# Tuning a nanobody, one mutant at a time

The target is 2-amino-4-hydroxy-6-hydroxymethyldihydropteridine pyrophosphokinase from Pseudomonadota.

Target sequence: MSPPQSGYLLGIGSNINPVKNIGSIISLLLDHYPQLTLSRVLKIPPIGMNSQHDFLNVVVFIETNSSEADLKMICNAIEVQLGRDRNDPDRKHKDRPADLDILTKAQFPDDLDRPTNSITDEYFLYPLLEEIAAFLSGNSFSLTQTGVEITSDSLTFGQTATTINRDTGSSNKRII

Starting nanobody binder, numbered sequentially along the chain: EVQLVESGGGLVQAGGSLRLSCVASGITFSLKIAAWYRQPPGNERDWVATITKRSIDYADSVKGRFTVSRDNAKNTLYLQMNSLEPEDTATYYCWDLDAAIWGQGTLVTVSS

Predicted complex (target, then binder):
């Protein structure tokens, strides 16, 4: 059995250039965290908002001892870098190039059976939360929809759950 | 192959009611997380309601007038539409999260 993994679950979404922007989000997170575990990437039509563009959504687990406040600062910086206008009074009802939401602190495998509705009210993330929990705990999971493939720099992910490690060599992944 | 087939649309007077059905077929398809959308003529598709295992959420414009229900034995999702208004005129679609598919739509026309 693997040792316990403690960290944070993030909900990540984009409906502006979503293939490119999801790839950029993951690359930017890897600049700060050496290992990410990802669910598959799902295409989800907008729910409760003034957009006609489908989202790509992914759940990410970051194993870290960082504080939630430090992680939040990094998430906010990534959103700003990718074009979020935080001064727009209507921003929550508009298209989003990057949306990073810290869902909860979590530990695996201990949280394998944690109810998804105790983690978020965003029910479109529930299959992805079940998948990543199963993946981190060594359990099987199935979903009819195959994920969307994302290729960014040297990274390929999105079709299935996976773990990605930071490239420690000379890399053009460094983003200001 | 998984298919979603909507039915029950038609012409109705303002203040009237219609019940739409969405039948899933083709395999052991689940409607655990499913939704209704609508596309008014000449406009883009709007979210109407979502049903999950535990909850049903509605767009503000339909709350109190529309009700979603599900019959698992028939693999069918329903949309009961009451107190219909001309602005409810649209093609109504169902959508399933697990299979990521849409139905073909059913047209609802509400005359004043």
């Amino acid at each position: 059995m693997s040792p316990p993994q403690s960290g944070y679950l993030l909900g990540i979404g984009s409906n502006i250039n979503p293939v490119k922007n999801i790839g950029s989000i993951i690359s930017l997170l890897l600049d700060h965290y050496p290992q990410l575990t990802l669910s598959r990437v799902l295409k989800i039509p907008p729910i409760g908002m003034n957009s006609q563009h489908d989202f790509l959504n992914v759940v990410v687990f970051i194993e870290t001892n960082s504080s939630e406040a430090d992680l939040k600062m990094i998430c906010n910086a990534i959103e700003v870098q990718l074009g979020r206008d935080r001064n727009d009074p209507d921003r929550k009802h508009k298209d989003r190039p990057a949306d990073l939401d810290i869902l909860t602190k979590a530990q695996f495998p201990d949280d394998l059976d944690r109810p998804t509705n105790s983690i978020t009210d965003e029910y479109f993330l529930y299959p992805l939360l079940e998948e990543i929990a199963a993946f981190l705990s060594g359990n099987s999971f199935s979903l009819t929809q195959t994920g969307v493939e994302i290729t960014s720099d040297s990274l390929t992910f999105g079709q299935t759950a996976t773990t990605i490690n930071r490239d420690t060599g000379s890399s053009n992944k460094r983003i200001i | 192959e998984v298919q979603l087939v909507e039915s029950g649309g038609g012409l109705v007077q303002a203040g009237g009611s219609l019940r739409l059905s969405c039948v899933a077929s083709g395999i052991t398809f689940s409607l655990k997380i499913a939704a209704w959308y609508r596309q008014p003529p000449g406009n883009e598709r709007d979210w109407v309601a979502t049903i999950t295992k535990r909850s049903i959420d509605y767009a503000d414009s339909v709350k109190g007038r529309f009700t979603v229900s599900r019959d698992n034995a028939k693999n069918t999702l329903y949309l009961q539409m009451n107190s219909l208004e001309p602005e409810d005129t649209a093609t109504y679609y169902c959508w399933d999260l697990d299979a990521a598919i849409w139905g073909q739509g059913t047209l609802v026309t509400v005359s004043s």

All structures and effects on binding here are computed predictions, not measurements.

## 1. L97V

Q: Does L97V, in the binder's CDR3 loop, leave the target bound more firmly than the starting design does?

A: No, less firmly, by prediction. Leu97 rests against the target's Ile44 and Pro127, and its backbone hydrogen-bonds to target Gln145. With valine, no reliable binding arrangement emerges, perhaps because it is too short to span this hydrophobic patch. The starting design remains the parent, the best design so far.

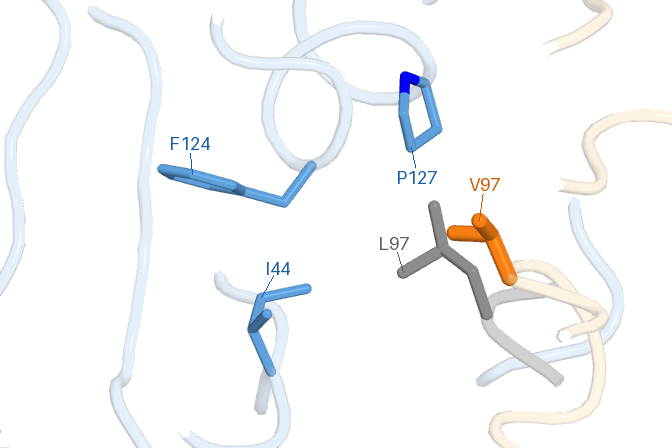
L97V beside target Ile44, Phe124 and Pro127, with the old side chain gray, the new one orange and the target's residues blue. Dashes in these pictures mark polar contacts in a single prediction; some don't hold up in repeat predictions, and the text doesn't count them.

## 2. W95F

Q: How does W95F, in CDR3, affect the thermodynamic favorability of binding?

A: It is predicted to go down. Trp95 lies against the target's Ile44 and Pro45, whereas the mutant cannot be placed with confidence. A smaller ring may cover too little of this nonpolar surface.

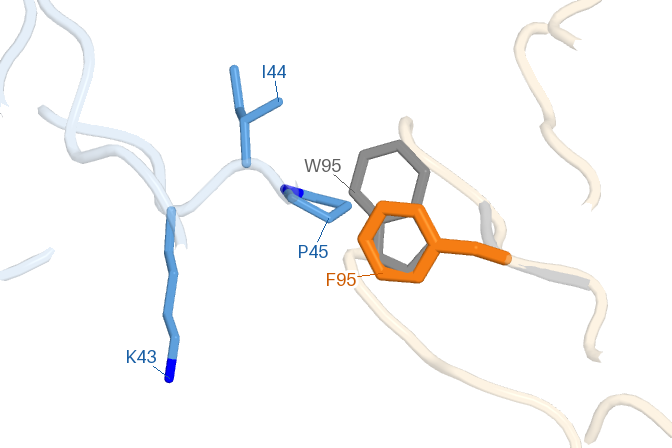
W95F, overlaid on the parent's pose, with target Lys43, Ile44 and Pro45.

## 3. I33W and L97E

Q: Does combining I33W in CDR1 with L97E strengthen, weaken or preserve binding?

A: It weakens binding, by this estimate. Ile33 only grazes the target's Tyr123, Tyr126 and Pro127, while Leu97 meets target Ile44 and Pro127. The mutant has no convincing fit. Bulk at 33 or charge in a hydrophobic spot at 97 could be responsible.

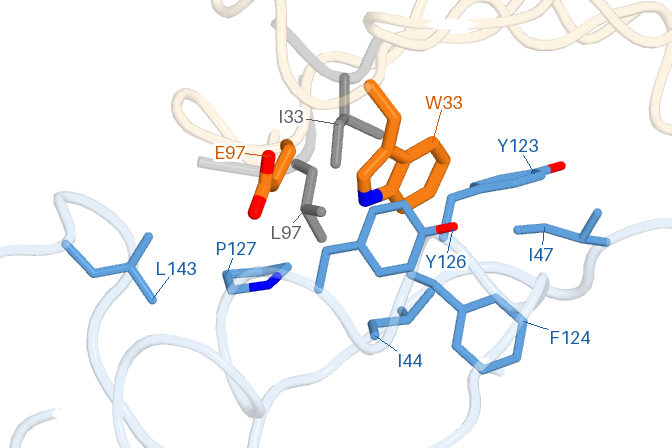
I33W and L97E among target residues including Ile44, Tyr123, Tyr126 and Pro127.

## 4. I33L and W95V

Q: Does the mutant carrying I33L and W95V enhance binding?

A: No, it reduces predicted binding, and its placement is uncertain. Losing Trp95's coverage of target Ile44 and Pro45 is a plausible cause, given W95F, but I33L may contribute.

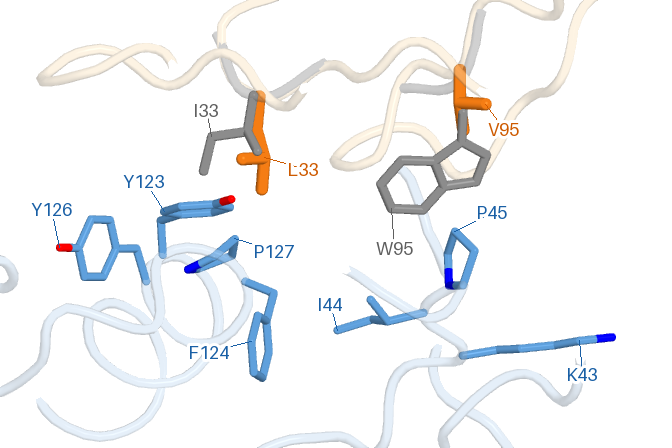
I33L and W95V, overlaid on the parent's pose, near target Ile44, Pro45, Tyr123 and Pro127.

## 5. T52M

Q: After T52M, in CDR2, does the binder attach better?

A: No, it is expected to attach about as before. Thr52 touches the target's Tyr123, and methionine also reaches Tyr126 in the same helix. The extra contact brings no evident benefit, so the parent keeps threonine.

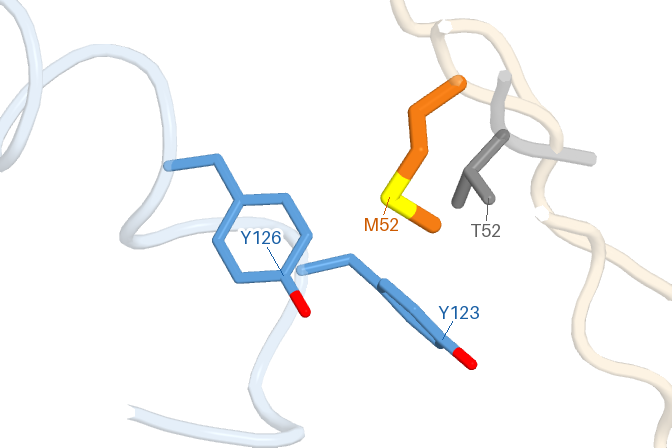
T52M with target Tyr123 and Tyr126.

## 6. L97G

Q: How would L97G change the interaction with the target?

A: It would weaken it, as modelled. Glycine removes the side chain that meets target Ile44 and Pro127 and may loosen CDR3. No dependable picture of the complex results.

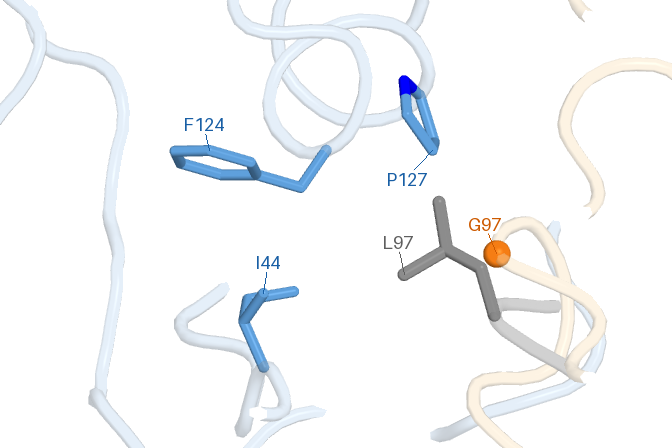
L97G with target Ile44, Phe124 and Pro127.

## 7. L97I

Q: Does L97I leave the target bound more firmly than the parent does?

A: No, the predicted hold is less firm, with no well-defined arrangement. Isoleucine matches leucine in size but branches nearer the backbone, suggesting that the target's Ile44 and Pro127 select for shape as well as hydrophobicity.

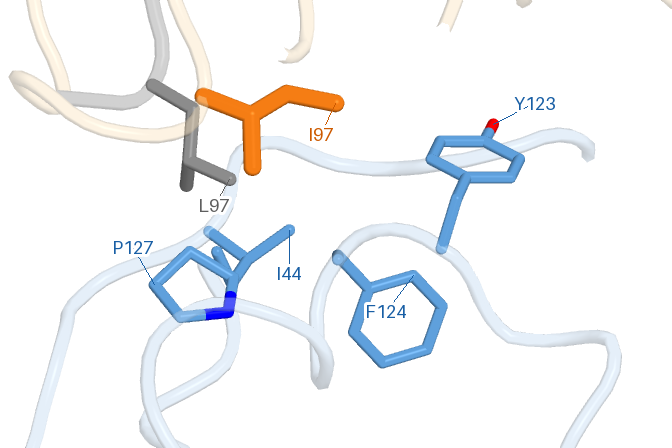
L97I with target Ile44, Tyr123, Phe124 and Pro127.

## 8. T52A and S55K

Q: How do T52A and S55K, both in CDR2, affect the favorability of binding?

A: It goes up in the prediction, and this mutant becomes the parent. Ala52 keeps threonine's contact with target Tyr123. Ser55 has no lasting partner, but Lys55 lies against that same tyrosine, whose ring may suit lysine's long chain. The binder's Lys53 also gains a salt bridge to target Glu130. Neither mutation can be credited alone.

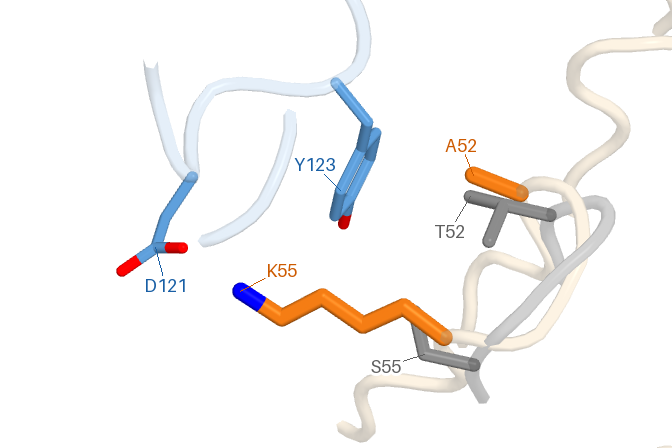
T52A and S55K with target Asp121 and Tyr123.

## 9. L97G

Q: Does L97G enhance binding in this new parent?

A: No, it again reduces predicted binding. Leu97 contacts target Pro127 and hydrogen-bonds through its backbone to target Gln145, whereas Gly97 merely brushes the latter. The binder's Ile33 also loses contact with target Pro127, so leucine may help seat its neighbors.

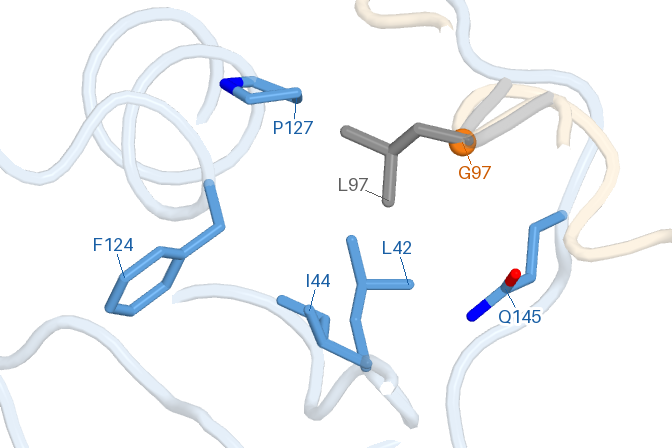
L97G with target Leu42, Ile44, Phe124, Pro127 and Gln145.

## 10. A99L

Q: After A99L, in CDR3, does the binder attach better?

A: No, about as before, by prediction. Ala99 skims the target's Thr144 and Gln145, and leucine skims only Thr144, apparently finding little to bury. The parent keeps alanine.

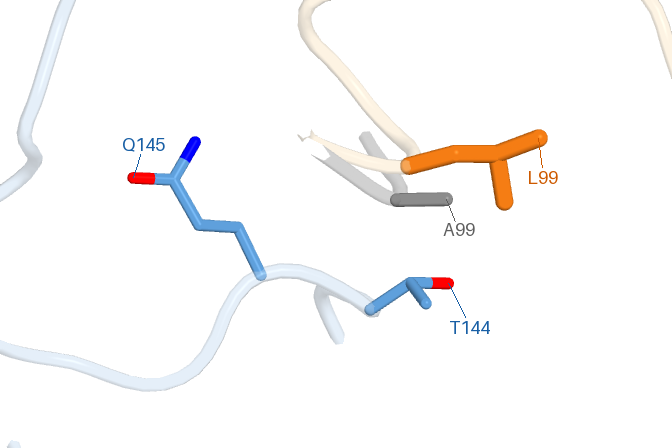
A99L with target Thr144 and Gln145.

## 11. A52P

Q: How would A52P change the interaction?

A: It is predicted to weaken it. Pro52 touches target Tyr123 as alanine does, but the binder's Lys55 leaves that tyrosine and its Ile33 leaves target Pro127. Proline's constrained backbone may reshape CDR2 and shift the surrounding fit.

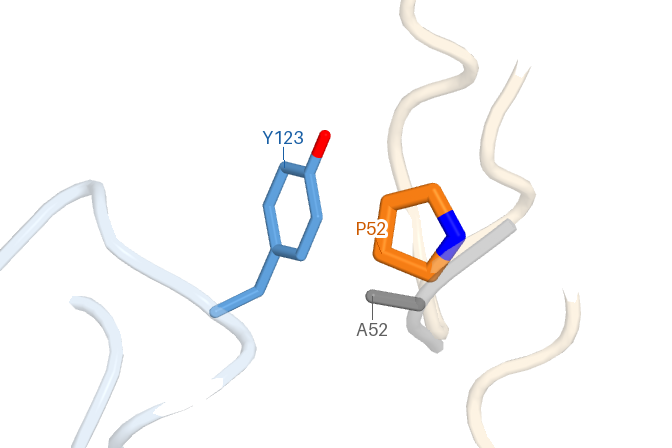
A52P with target Tyr123.

## 12. I33N

Q: Does I33N leave the target bound more firmly?

A: No, less firmly, as computed. Ile33 meets target Tyr123 and Pro127, while asparagine keeps only Tyr123. The binder's Lys55 and Asp57 both lose that tyrosine. New contacts form from binder Lys53, Lys55 and Leu97 to target Thr116, Asp121 and Tyr123, respectively, but apparently do not compensate. A polar amide may suit this nonpolar patch poorly.

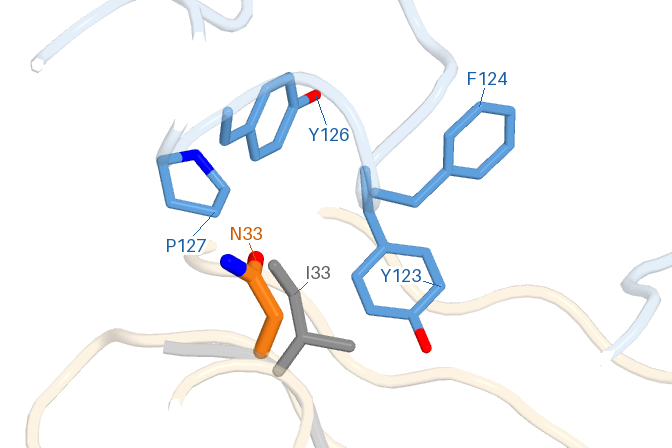
I33N with target Tyr123, Phe124, Tyr126 and Pro127.

## 13. K53G

Q: Does K53G, in CDR2, strengthen, weaken or preserve binding?

A: It strengthens binding, by this estimate, and is carried forward. Lys53's salt bridge to target Glu130 disappears, and glycine finds no stable partner. Binder Ile33 also loses target Pro127, and binder Asp98 loses a hydrogen bond to the backbone of target Thr144. These losses do not explain the gain, though glycine might relieve strain in the loop.

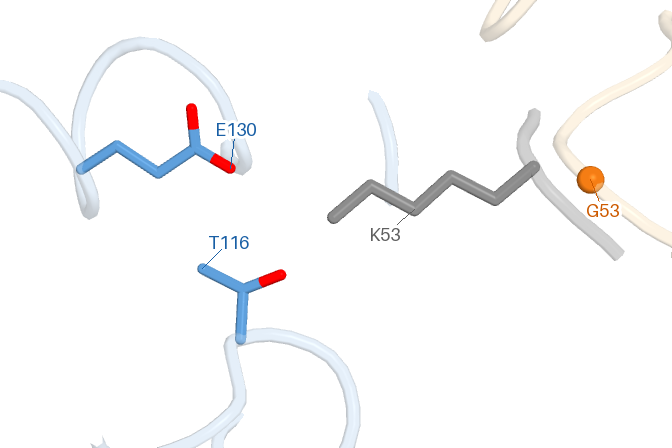
K53G with target Thr116 and Glu130.

## 14. T28I

Q: How does T28I, in CDR1, affect the favorability of binding?

A: It goes down, as modelled. Neither side chain at 28 stays in touch with the target. Binder Ile33 regains target Pro127, while binder Leu97 and Ala99 lose target Ile44 and Thr144, respectively. The effect seems indirect, and its cause is unclear.

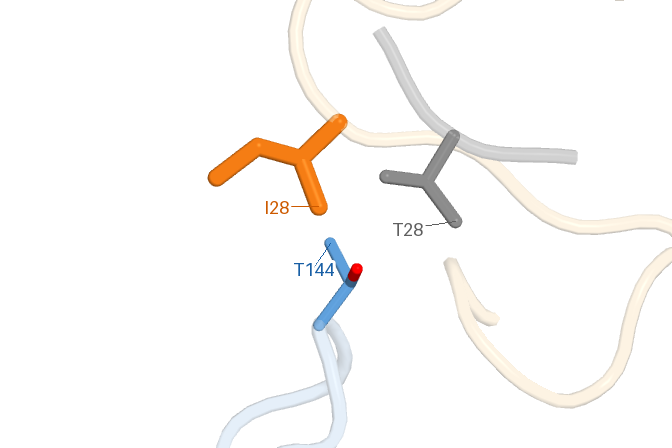
T28I with target Thr144.

## 15. K55R

Q: Does the K55R mutant enhance binding?

A: No, predicted binding is essentially unaltered. Arginine retains lysine's contact with target Tyr123 and adds a hydrogen bond to the backbone of target Asp121. Either long, positive side chain seems to serve, and the parent keeps lysine.

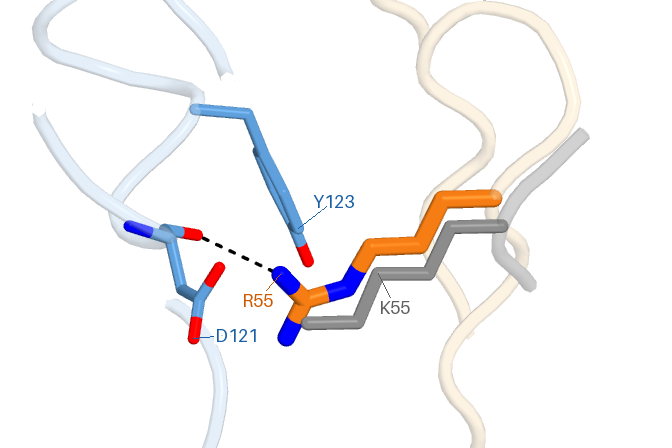
K55R with target Asp121 and Tyr123.

## 16. D98Y

Q: After D98Y, in CDR3, does the binder attach better?

A: Yes, it is predicted to attach better, and becomes the parent. Asp98 follows a target loop, touching Leu143, hydrogen-bonding to Thr144 and pairing backbones with Gln145. Tyr98 instead leans on the target's helical Pro127 and Glu130 and hydrogen-bonds to the glutamate. A ring tipped with a hydroxyl plausibly suits this mixed surface, even though binder Leu97 loses its bond to target Gln145 and binder Ala99 leaves target Thr144.

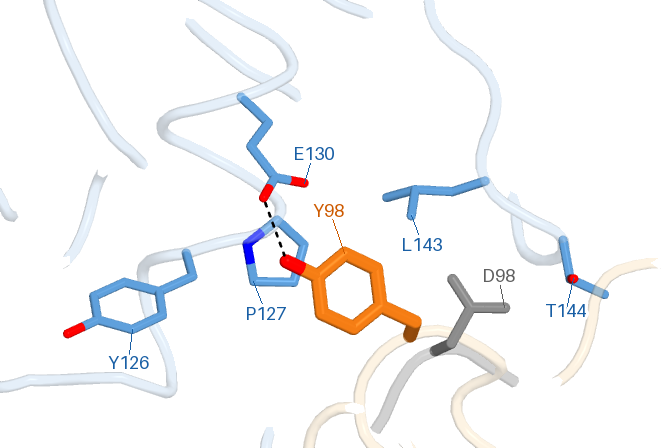
D98Y with target Tyr126, Pro127, Glu130, Leu143 and Thr144.

## 17. D57E and A100G

Q: How would D57E in CDR2, together with A100G in CDR3, change the interaction?

A: The pair is predicted to strengthen it, and both are kept. Glu57 preserves aspartate's hydrogen bond to target Tyr123, and its longer chain also rests against that residue. Ala100 sits against target Gln145, which Gly100 scarcely reaches, yet binder Leu97 regains its backbone bond there. Added reach, added flexibility or both could help.

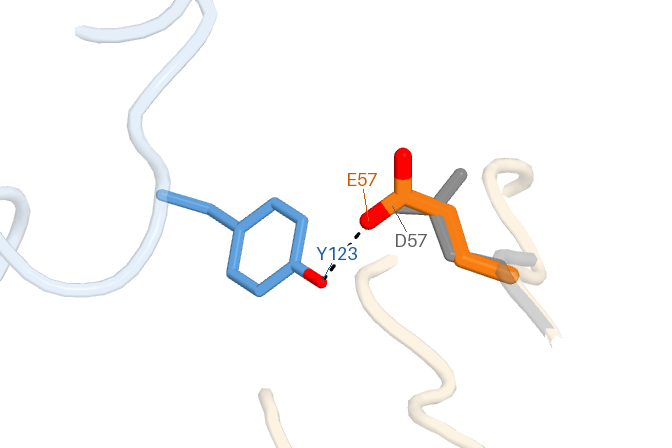
D57E with target Tyr123.

## 18. Y98L

Q: Does Y98L leave the target bound more firmly than the parent does?

A: No, less firmly, by prediction. Leucine keeps tyrosine's contacts with target Pro127 and Leu143 but loses both contact and hydrogen bond with target Glu130. It gains a backbone bond to target Gln145, and binder Ala99 returns to target Thr144, but tyrosine's ring and hydroxyl appear to be worth more. Tyr98 stays.

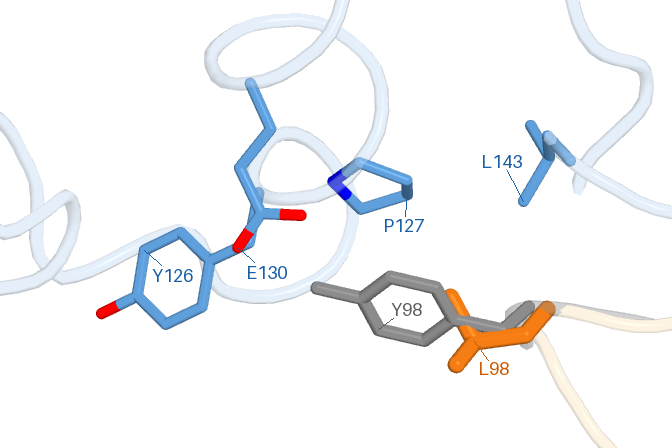
Y98L with target Tyr126, Pro127, Glu130 and Leu143.

## What the target wants

The best design is mutant 17, carrying T52A, K53G, S55K, D57E, D98Y and A100G. It is predicted to bind far better than the start, with a confidently modelled interface.

Final sequence: EVQLVESGGGLVQAGGSLRLSCVASGITFSLKIAAWYRQPPGNERDWVATIAGRKIEYADSVKGRFTVSRDNAKNTLYLQMNSLEPEDTATYYCWDLYAGIWGQGTLVTVSS

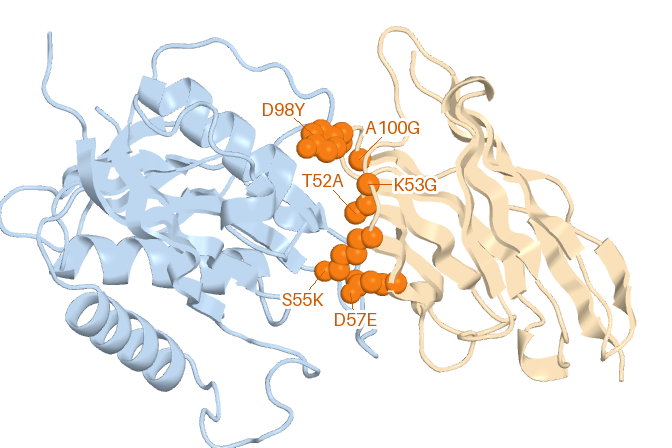
The whole final complex, with the target pale blue, the binder pale orange and side chains that differ from the start as orange spheres.

The predictions favor hydrophobic coverage of the target's Ile44, Pro45, Phe124 and Pro127, supplied by binder Trp95 and Leu97. Binder framework residues, untested here, extend that surface: Tyr37 and Trp102 meet target Pro45, Trp47 meets target Ile47 and Gly48, and Glu44 meets target Gln52.

They also favor surrounding target Tyr123 with the binder's nonpolar Ile33, compact Thr50 and Ala52, a long positive side chain at 55 and a hydrogen-bonding Glu57, although the gains at 52, 55 and 57 come only from paired mutations. At binder position 98 they prefer tyrosine, which engages target Pro127 and Glu130 together, and at 53 they prefer glycine to lysine.

In the binder, the predictions argue against shrinking Trp95, replacing Leu97 even with isoleucine, or placing proline at 52, asparagine at 33 or isoleucine at 28.